How can an antibody grip a surface where acidic, basic and greasy side chains lie side by side? That is the problem posed by this site, spread over helices and loops of a DUF6922 domain-containing protein from Capnocytophaga canis. All structures and outcomes here come from computer prediction and may not match real binding.

Target: MNKDYQIVDFFPNWMFWEYDVSKLSFKEDKKLIIERVLNHSTLENLPQNIAILERLYNKKYITKVAVNSKSIYGNENIEFIALRYNVSPKKFYRYINQFYE

Starting antibody Fv: VH: EVQLQESGPSLVKPSQTLSLTCSVTGDSDTDGMLSWIRKFPGNKLEYMGYILLGIPLGYHPSLKSRISITRDTSKNQYYLQLNSVTTEDTATYYCARDVYYYWGQGTSVTVSS VL: DIVLTQSPATLSVTPGDSVSLSCRASQSAGNFLHWYQQKSHESPRLLIKYAKTSVSGIPSRFSGSGSGTDFTLSINSVETEDFGMYFCQQVLNRTRTFGGGTKLEIK

Here is the predicted structure of the unmutated complex.
């Protein structure tokens, strides 16, 4: 296990723009990391970024963070995450039901 | 204890594909970072990209259309493939492990007719 | 992308001199900057990680300072084995860009 890895080795720095990423801890800041990655991934990159998260963190914990977060936006991302973890997209705080055409 | 050795052809013709292998011994962690770096004539270094958790990341923008970094976990080997080479790809190619503590000896590649 | 500019391109010194090598980033790299030495016919060797952190096995005459956009590698009392190329590398962005290098040569 390499101890010198930084968050920016796994995820782009811009996802964490207001933080000094050198002070973020994989263990202590895991909720923040999961939320930022799930929210800021493009749909194209989301499967790869979820695979990375699942190597770093327990899948049940990722699911718990995702469903309980008020910081994850975008129906396409939410639908992908919901399908991946077998939950309803409607359980996500920022899921927008399509009521306008 | 960790050792890296690059291997592959020393001469490649323009328009061909360059394929290099990095063999890793003394380290069974196949999910760690493996980087490819090259040194041009004139002592200029270029970071080409890395693979981490089996996922290629960080490809140099000028290379991203031509480069592929892959691995074979059963052999503890990592591969660099660079398509459509030109004489400007003439360089010494290195692999490096983790946060650059371990480097291979480098392999010299000439692209010439 | 972060462009690193090293200066001077060549630095001629006598053994025993103390020197400073500059690396300037086009935008902040925080402390995500590494320094390397590469002697003739050798692979690069990591000297300083994360701008200022010592690397095991590197002589104490090598030290790093700076953050953000301005970084310095200092060599206190240059020894004959120190001549060669010195590179900085940013590791904040995934592109991991190197500087153009400084050649340290005997006067």
């Amino acid at each position: 296990m390499n101890k010198d890895y930084q968050i920016v080795d796994f995820f782009p720095n811009w996802m964490f723009w207001e933080y000094d990423v050198s002070k973020l801890s994989f263990k202590e800041d895991k909720k923040l990391i999961i939320e930022r990655v799930l929210n800021h991934s493009t749909l194209e990159n989301l499967p790869q970024n979820i695979a990375i998260l699942e190597r770093l963190y327990n899948k049940k914990y990722i699911t718990k963070v995702a469903v309980n977060s008020k910081s994850i936006y975008g129906n396409e991302n939410i639908e992908f995450i919901a399908l991946r973890y077998n939950v309803s997209p409607k359980k996500f705080y920022r899921y927008i039901n399509q009521f306008y055409e | 204890e960790v050792q890296l050795q690059e291997s592959g052809p020393s001469l490649v013709k323009p328009s061909q594909t360059l394929s290099l292998t990095c063999s890793v011994t003394g380290d069974s962690d196949t999910d760690g970072m493996l980087s490819w770096i090259r040194k041009f004539p004139g002592n200029k270094l270029e970071y080409m990209g890395y693979i981490l958790l089996g996922i290629p990341l960080g490809y140099h923008p000028s290379l991203k259309s031509r480069i592929s970094i892959t691995r074979d976990t059963s052999k503890n080997q990592y591969y660099l493939q660079l398509n459509s080479v030109t004489t400007e790809d003439t360089a010494t190619y290195y692999c490096a492990r983790d946060v650059y503590y371990y480097w291979g000896q480098g392999t010299s590649v000439t692209v010439s007719s | 992308d972060i462009v690193l500019t090293q200066s001077p391109a060549t630095l001629s010194v006598t053994p025993g001199d103390s020197v400073s090598l500059s690396c300037r980033a086009s935008q902040s790299a925080g402390n995500f900057l590494h320094w390397y030495q590469q002697k003739s016919h050798e692979s690069p060797r990591l000297l300083i990680k994360y701008a200022k952190t010592s690397v095991s096995g590197i002589p104490s005459r090598f030290s790093g300072s700076g953050s953000g956009t301005d970084f310095t590698l200092s060599i206190n009392s240059v020894e004959t084995e120190d001549f060669g190329m010195y590179f900085c590398q940013q590791v904040l962005n995934r592109t991991r860009t190197f500087g153009g290098g400084t050649k340290l040569e005997i006067k």

Numbering is sequential along each chain. Binder residues are marked VH or VL, and unmarked residues belong to the target.

The first step, VH Y101Q + VL F32L, is expected to give a stronger binder. In CDR-H3, VH Tyr101 hydrogen-bonds to Asp4, while glutamine makes no lasting contact. In CDR-L1, leucine keeps the phenylalanine's packing against Gln6 and Ser22 but gives up Val8 and Val21. Elsewhere, VH Asp98 trades Asn2 for a salt bridge to Lys3, and VL Asn31 gains a hydrogen bond to Ser22. Smaller side chains may let the interface resettle, though neither mutation can be credited alone. Both are carried forward.

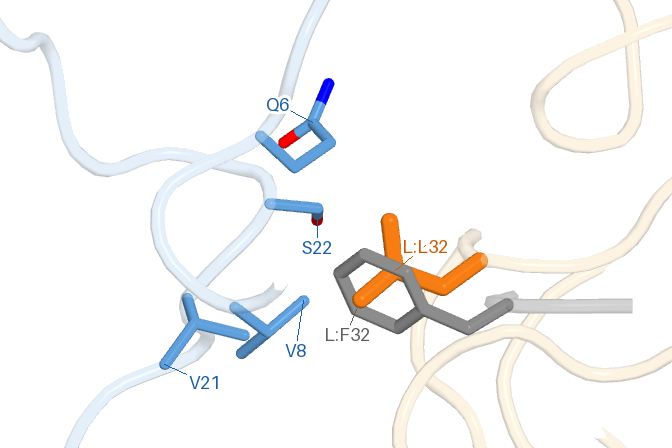
VL F32L beside Gln6, Val8, Val21 and Ser22, with the old side chain gray, the new one orange and target residues blue. Here and below, any dashes link polar atoms that lie close in one sampled model; the discussion ignores those that don't recur across predictions.

With VH Y50R in CDR-H2, the design is expected to be a stronger binder. Tyrosine lies against Asp9 and hydrogen-bonds to its backbone. Arginine does the same and also reaches the backbone of Val8. Its guanidinium group can donate several hydrogen bonds, and its charge probably suits this acidic spot. This becomes the best design so far.

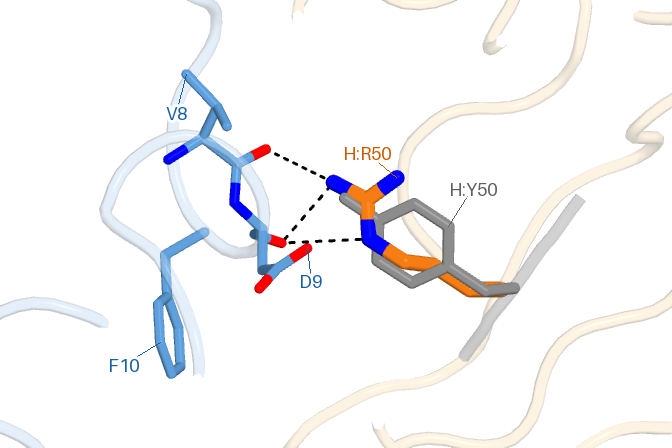
VH Y50R with Val8, Asp9 and Phe10.

VH L52E is expected to make a much weaker binder. This CDR-H2 leucine rests against Tyr5, Asp9 and Phe10, and the glutamate variant cannot be placed reliably. Burying a carboxylate between aromatic rings and another acid is plausibly costly, but that explanation rests on chemistry alone.

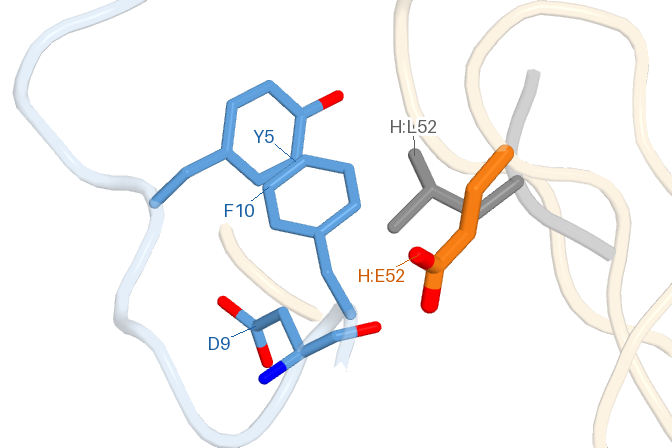
VH L52E with Tyr5, Asp9 and Phe10.

For VH L57Y + VL Y50R, the expectation is a much weaker binder. The CDR-H2 position only grazes the target with either side chain. In CDR-L2, VL Tyr50 hydrogen-bonds to the Asp4 backbone and lies against Asp4 and Gln6, whereas arginine offers just a salt bridge to Asp4. The charge pair may be a poor exchange for the ring, though either mutation could be responsible.

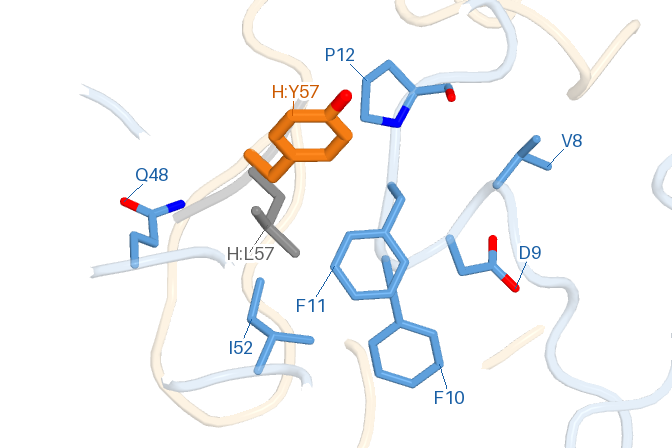
VH L57Y with Asp9, Phe10, Phe11, Pro12, Gln48 and Ile52.

VL V91I, in CDR-L3, is expected to leave binding about the same. Valine skims Val8, and isoleucine also brushes Gln6 and Asp9 without settling against any of them. The extra carbon apparently adds little, and valine stays.

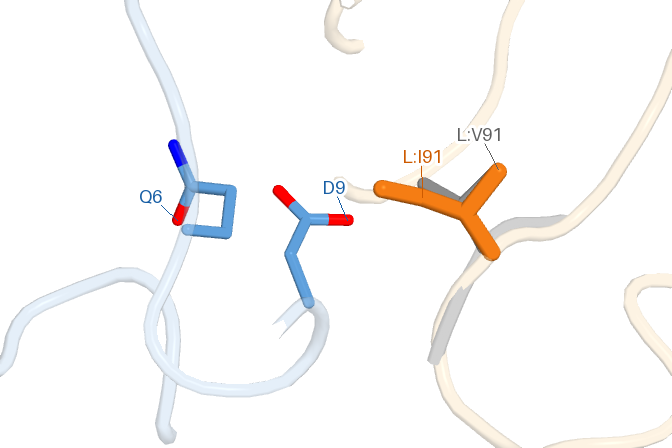
VL V91I with Gln6 and Asp9.

A much weaker binder is expected from VH L52H + VH P56E, both in CDR-H2. Histidine keeps the leucine's contacts with Tyr5 and Phe10 but loses Asp9, and VH Arg50 lets go of the Val8 backbone. VH Glu56 gains a hydrogen bond through its backbone to Gln48, which proline only grazes. A flat, polar ring may fit poorly, or the loop may miss the proline's stiffness.

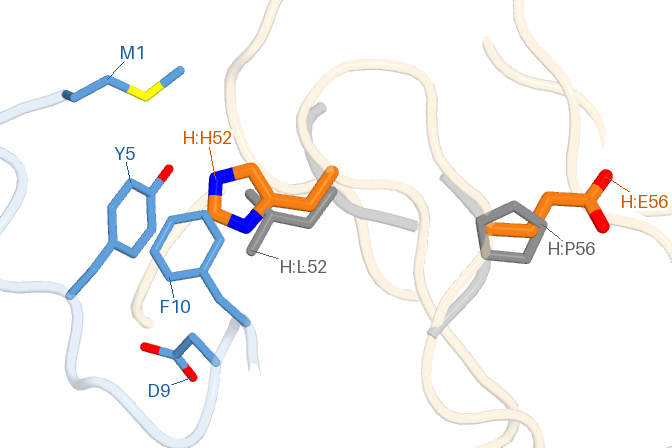
VH L52H + VH P56E with Met1, Tyr5, Asp9 and Phe10.

The pair VH L52Y + VL N31S is expected to be a weaker binder. Tyrosine keeps Phe10 but leaves Tyr5 and Asp9 for Met1 and Ile52, while neighboring VH Leu53 loses Phe10. In CDR-L1, VL Ser31 retains a hydrogen bond to Ser22, now through its backbone. The displaced packing points toward the bulky tyrosine, although this step does not isolate it.

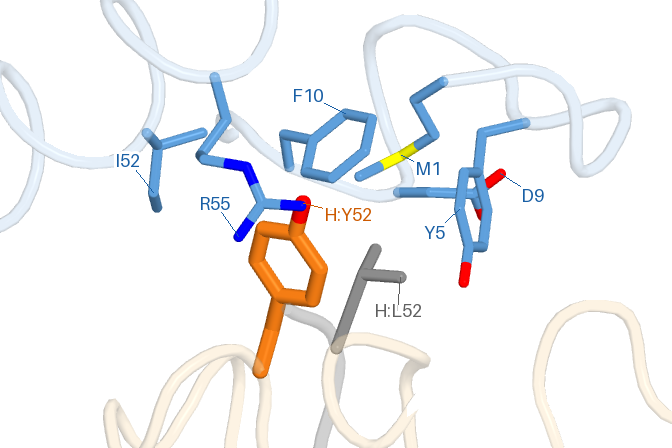
VH L52Y with Met1, Tyr5, Asp9, Phe10, Ile52 and Arg55.

Combining VL Y50N + VL R96V gives what is expected to be a much weaker binder. Asparagine loses the tyrosine's hold on Asp4 and only brushes Gln6. In CDR-L3, VL Arg96 forms a salt bridge with Asp9 and a hydrogen bond to the Val8 backbone, and the short, nonpolar valine can do neither. Both acidic residues thus lose a partner at once.

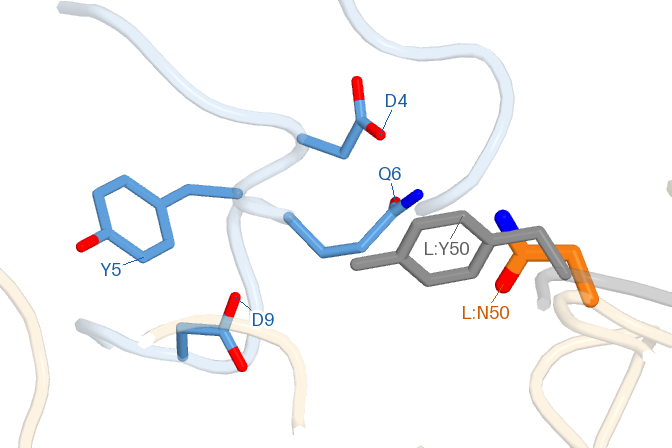
VL Y50N with Asp4, Tyr5, Gln6 and Asp9.

No real change in binding is expected from VL G30S in CDR-L1. Glycine hardly reaches Asp20, while serine hydrogen-bonds to Asp20 and Ser22. These bonds may merely replace ones to water, and the mutation is not kept.

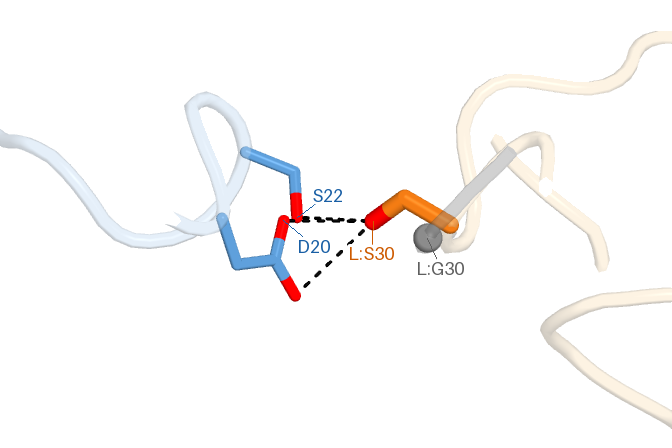
VL G30S with Asp20 and Ser22.

VL G30A + VL L92S is expected to yield a much weaker binder. Alanine loses the glycine's faint contact with Asp20. In CDR-L3, VL Leu92 lies against Asn13, which the shorter serine scarcely reaches. Since VL position 30 tolerates serine, the lost leucine packing is the likelier cause, though the mutations are not separated.

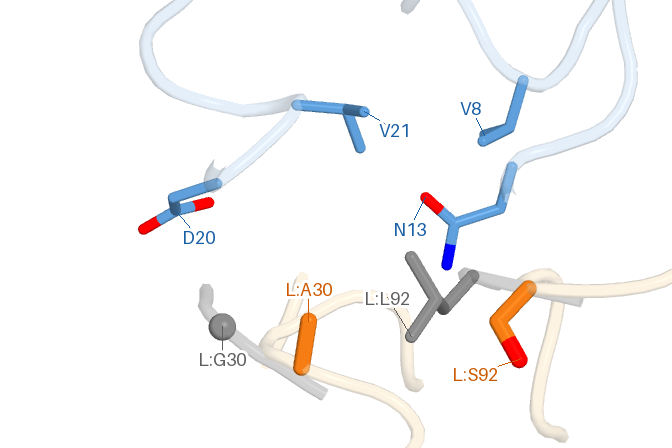
VL L92S + VL G30A with Val8, Asn13, Asp20 and Val21.

On its own, VL R96V is expected to be a weaker binder. The arginine's bonds to Asp9 and Val8 vanish, VH Arg50 loses the Val8 backbone, and VH Met33 comes away from Asp9. VL Arg96 therefore seems to steady contacts across both chains. The drop is smaller than with VL Y50N included, suggesting that VL Tyr50 matters too.

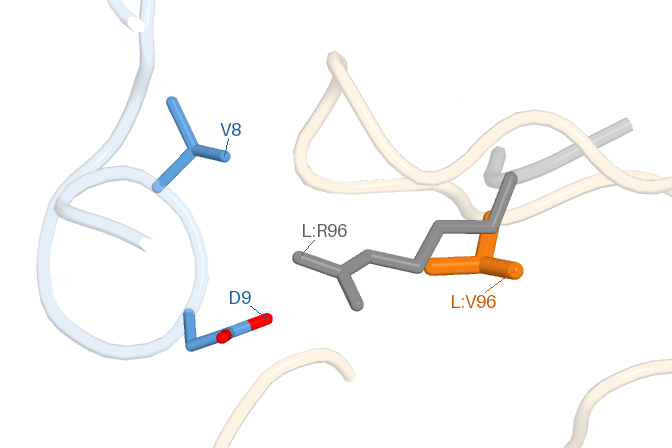
VL R96V with Val8 and Asp9.

With VH L57D + VL L92A, a much weaker binder is expected. Alanine replaces the leucine's packing on Asn13 with a hydrogen bond between backbones. VH Asp57 only skims Gln48, and both VH Met33 and VH Arg50 stop packing against Asp9. Shortening VL Leu92 again accompanies a large loss, but an added negative charge near Asp9 could also contribute.

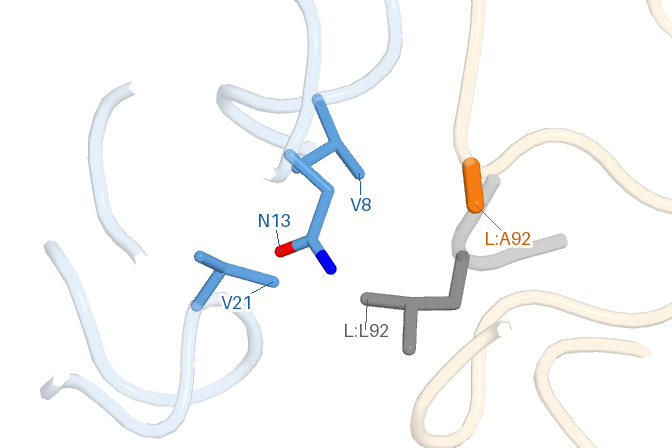
VL L92A with Val8, Asn13 and Val21.

The design carrying VH G32P + VL R96E is expected to be a much weaker binder. In CDR-H1, proline presses against Tyr5 and Phe10 where glycine only brushes Tyr5, but VH Asp31 loses its salt bridge to Arg55 and VH Met33 its backbone hydrogen bond to Tyr5. VL Glu96 keeps neither of the arginine's bonds. A reshaped loop and repulsion from Asp9 are both plausible costs.

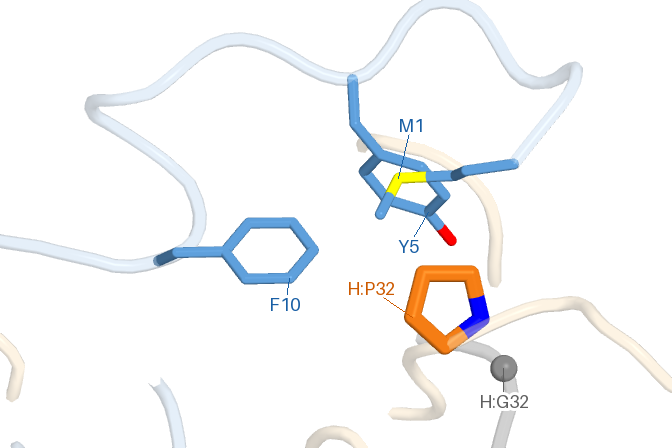
VH G32P with Met1, Tyr5 and Phe10.

Expected binding is much weaker for VL L32M + VL R96F. Methionine keeps the leucine's contact with Gln6 but drops Ser22. Phenylalanine only grazes Val8 and Asp9, and VH Arg50 again loses the Val8 backbone. Bulk seems no substitute for arginine's charge and hydrogen bonds, though the methionine may share the cost.

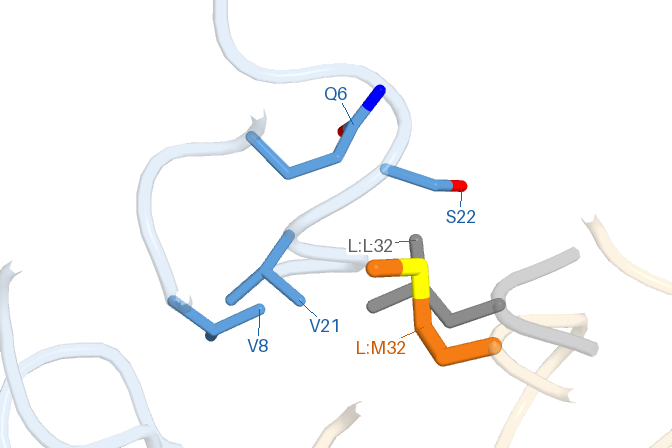
VL L32M with Gln6, Val8, Val21 and Ser22.

VH L52W is expected to produce a much weaker binder. Tryptophan keeps Phe10 but abandons Tyr5 and Asp9 for Ile52, Arg55 and Leu56. VH Leu53 loses Phe10 and VH Asp31 loses Arg55, although VH Arg50 gains a salt bridge to Asp9. With glutamate, histidine and tyrosine also appearing only in lower-ranked designs, this spot seems to call for a compact, nonpolar side chain.

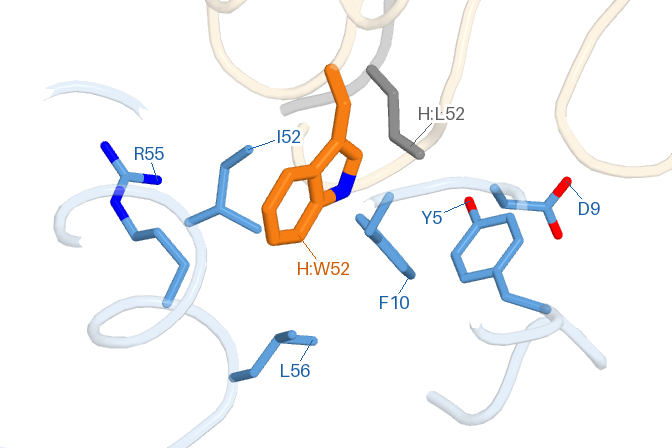
VH L52W with Tyr5, Asp9, Phe10, Ile52, Arg55 and Leu56.

From VH L53W + VH D98P comes another design expected to be a much weaker binder. In CDR-H2, tryptophan extends the leucine's contacts with Phe10 and Arg55 to Ile52 and Leu56, while VH Leu52 loses Tyr5 and Asp9. In CDR-H3, proline still touches Tyr5 and gains a backbone hydrogen bond with Asn2, but forfeits the aspartate's hydrogen bond to Tyr5 and salt bridge to Lys3. VH Asp29 loses Lys3 as well. Crowding and lost charge pairing may both count.

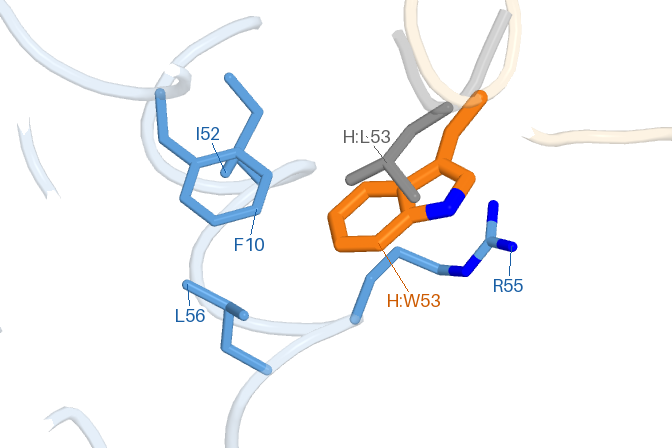
VH L53W with Phe10, Ile52, Arg55 and Leu56.

VH D31W + VH L53D is expected to be a much weaker binder. The salt bridge to Arg55 passes from VH Asp31 in CDR-H1 to VH Asp53, which lacks the leucine's contact with Phe10. VH Trp31 spreads over Met1, Tyr5, Phe10, Arg55 and Leu56, while VH Leu52 loses its packing and VH Met33 its hydrogen bond to Tyr5. The broad new contact may come at the expense of the existing fit.

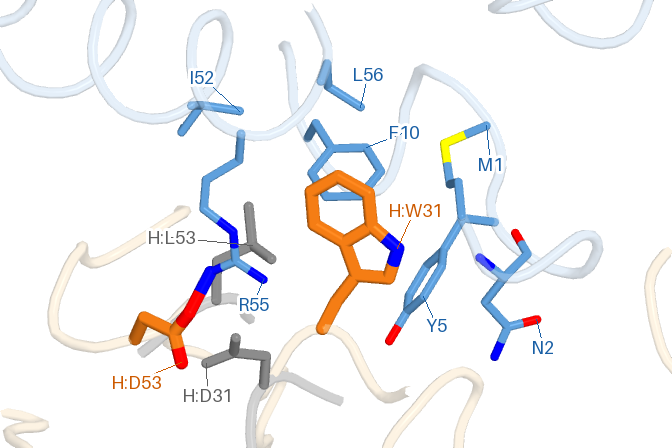
VH D31W + VH L53D with Met1, Tyr5, Phe10, Arg55 and Leu56.

The best design overall carries VH Y50R + VH Y101Q + VL F32L. It is expected to be a much stronger binder than the start, and its interface is predicted with confidence.

Final design: VH: EVQLQESGPSLVKPSQTLSLTCSVTGDSDTDGMLSWIRKFPGNKLEYMGRILLGIPLGYHPSLKSRISITRDTSKNQYYLQLNSVTTEDTATYYCARDVYQYWGQGTSVTVSS VL: DIVLTQSPATLSVTPGDSVSLSCRASQSAGNLLHWYQQKSHESPRLLIKYAKTSVSGIPSRFSGSGSGTDFTLSINSVETEDFGMYFCQQVLNRTRTFGGGTKLEIK

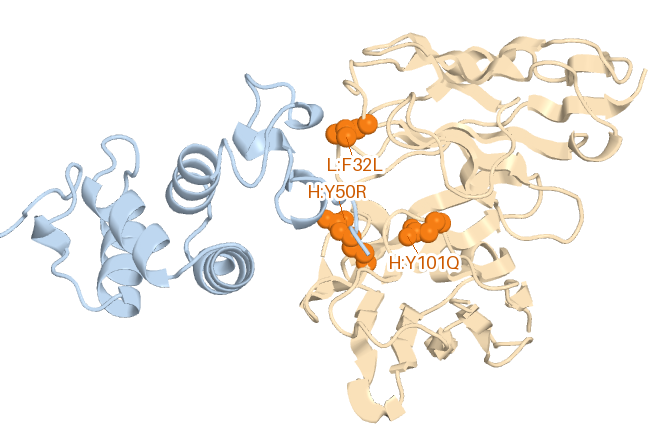
The whole final complex, with the target pale blue, the binder pale orange and side chains that differ from the start as orange spheres.

The predictions favor arginines at VH 50 and VL 96, hydrogen-bonding to the backbone around Val8 and Asp9, with VL Arg96 also pairing with the Asp9 charge. Beside them, Tyr5 and Phe10 suit medium-sized nonpolar side chains, supplied by VH Met33, VH Leu52 and VH Leu53. These arginines and VH Leu52 have the clearest support from single mutations.

Less directly, the predictions favor tyrosine at VL 50 against Asp4 and Gln6, leucine at VL 92 against Asn13, and aspartates at VH 31 and VH 98 facing Arg55 and Lys3. VL Leu32 and VH Gln101 are supported only as a pair. The predictions argue against charge or large rings at VH 52, against replacing VL Arg96, and against gaining contacts by displacing the existing fit around Tyr5, Asp9 and Phe10.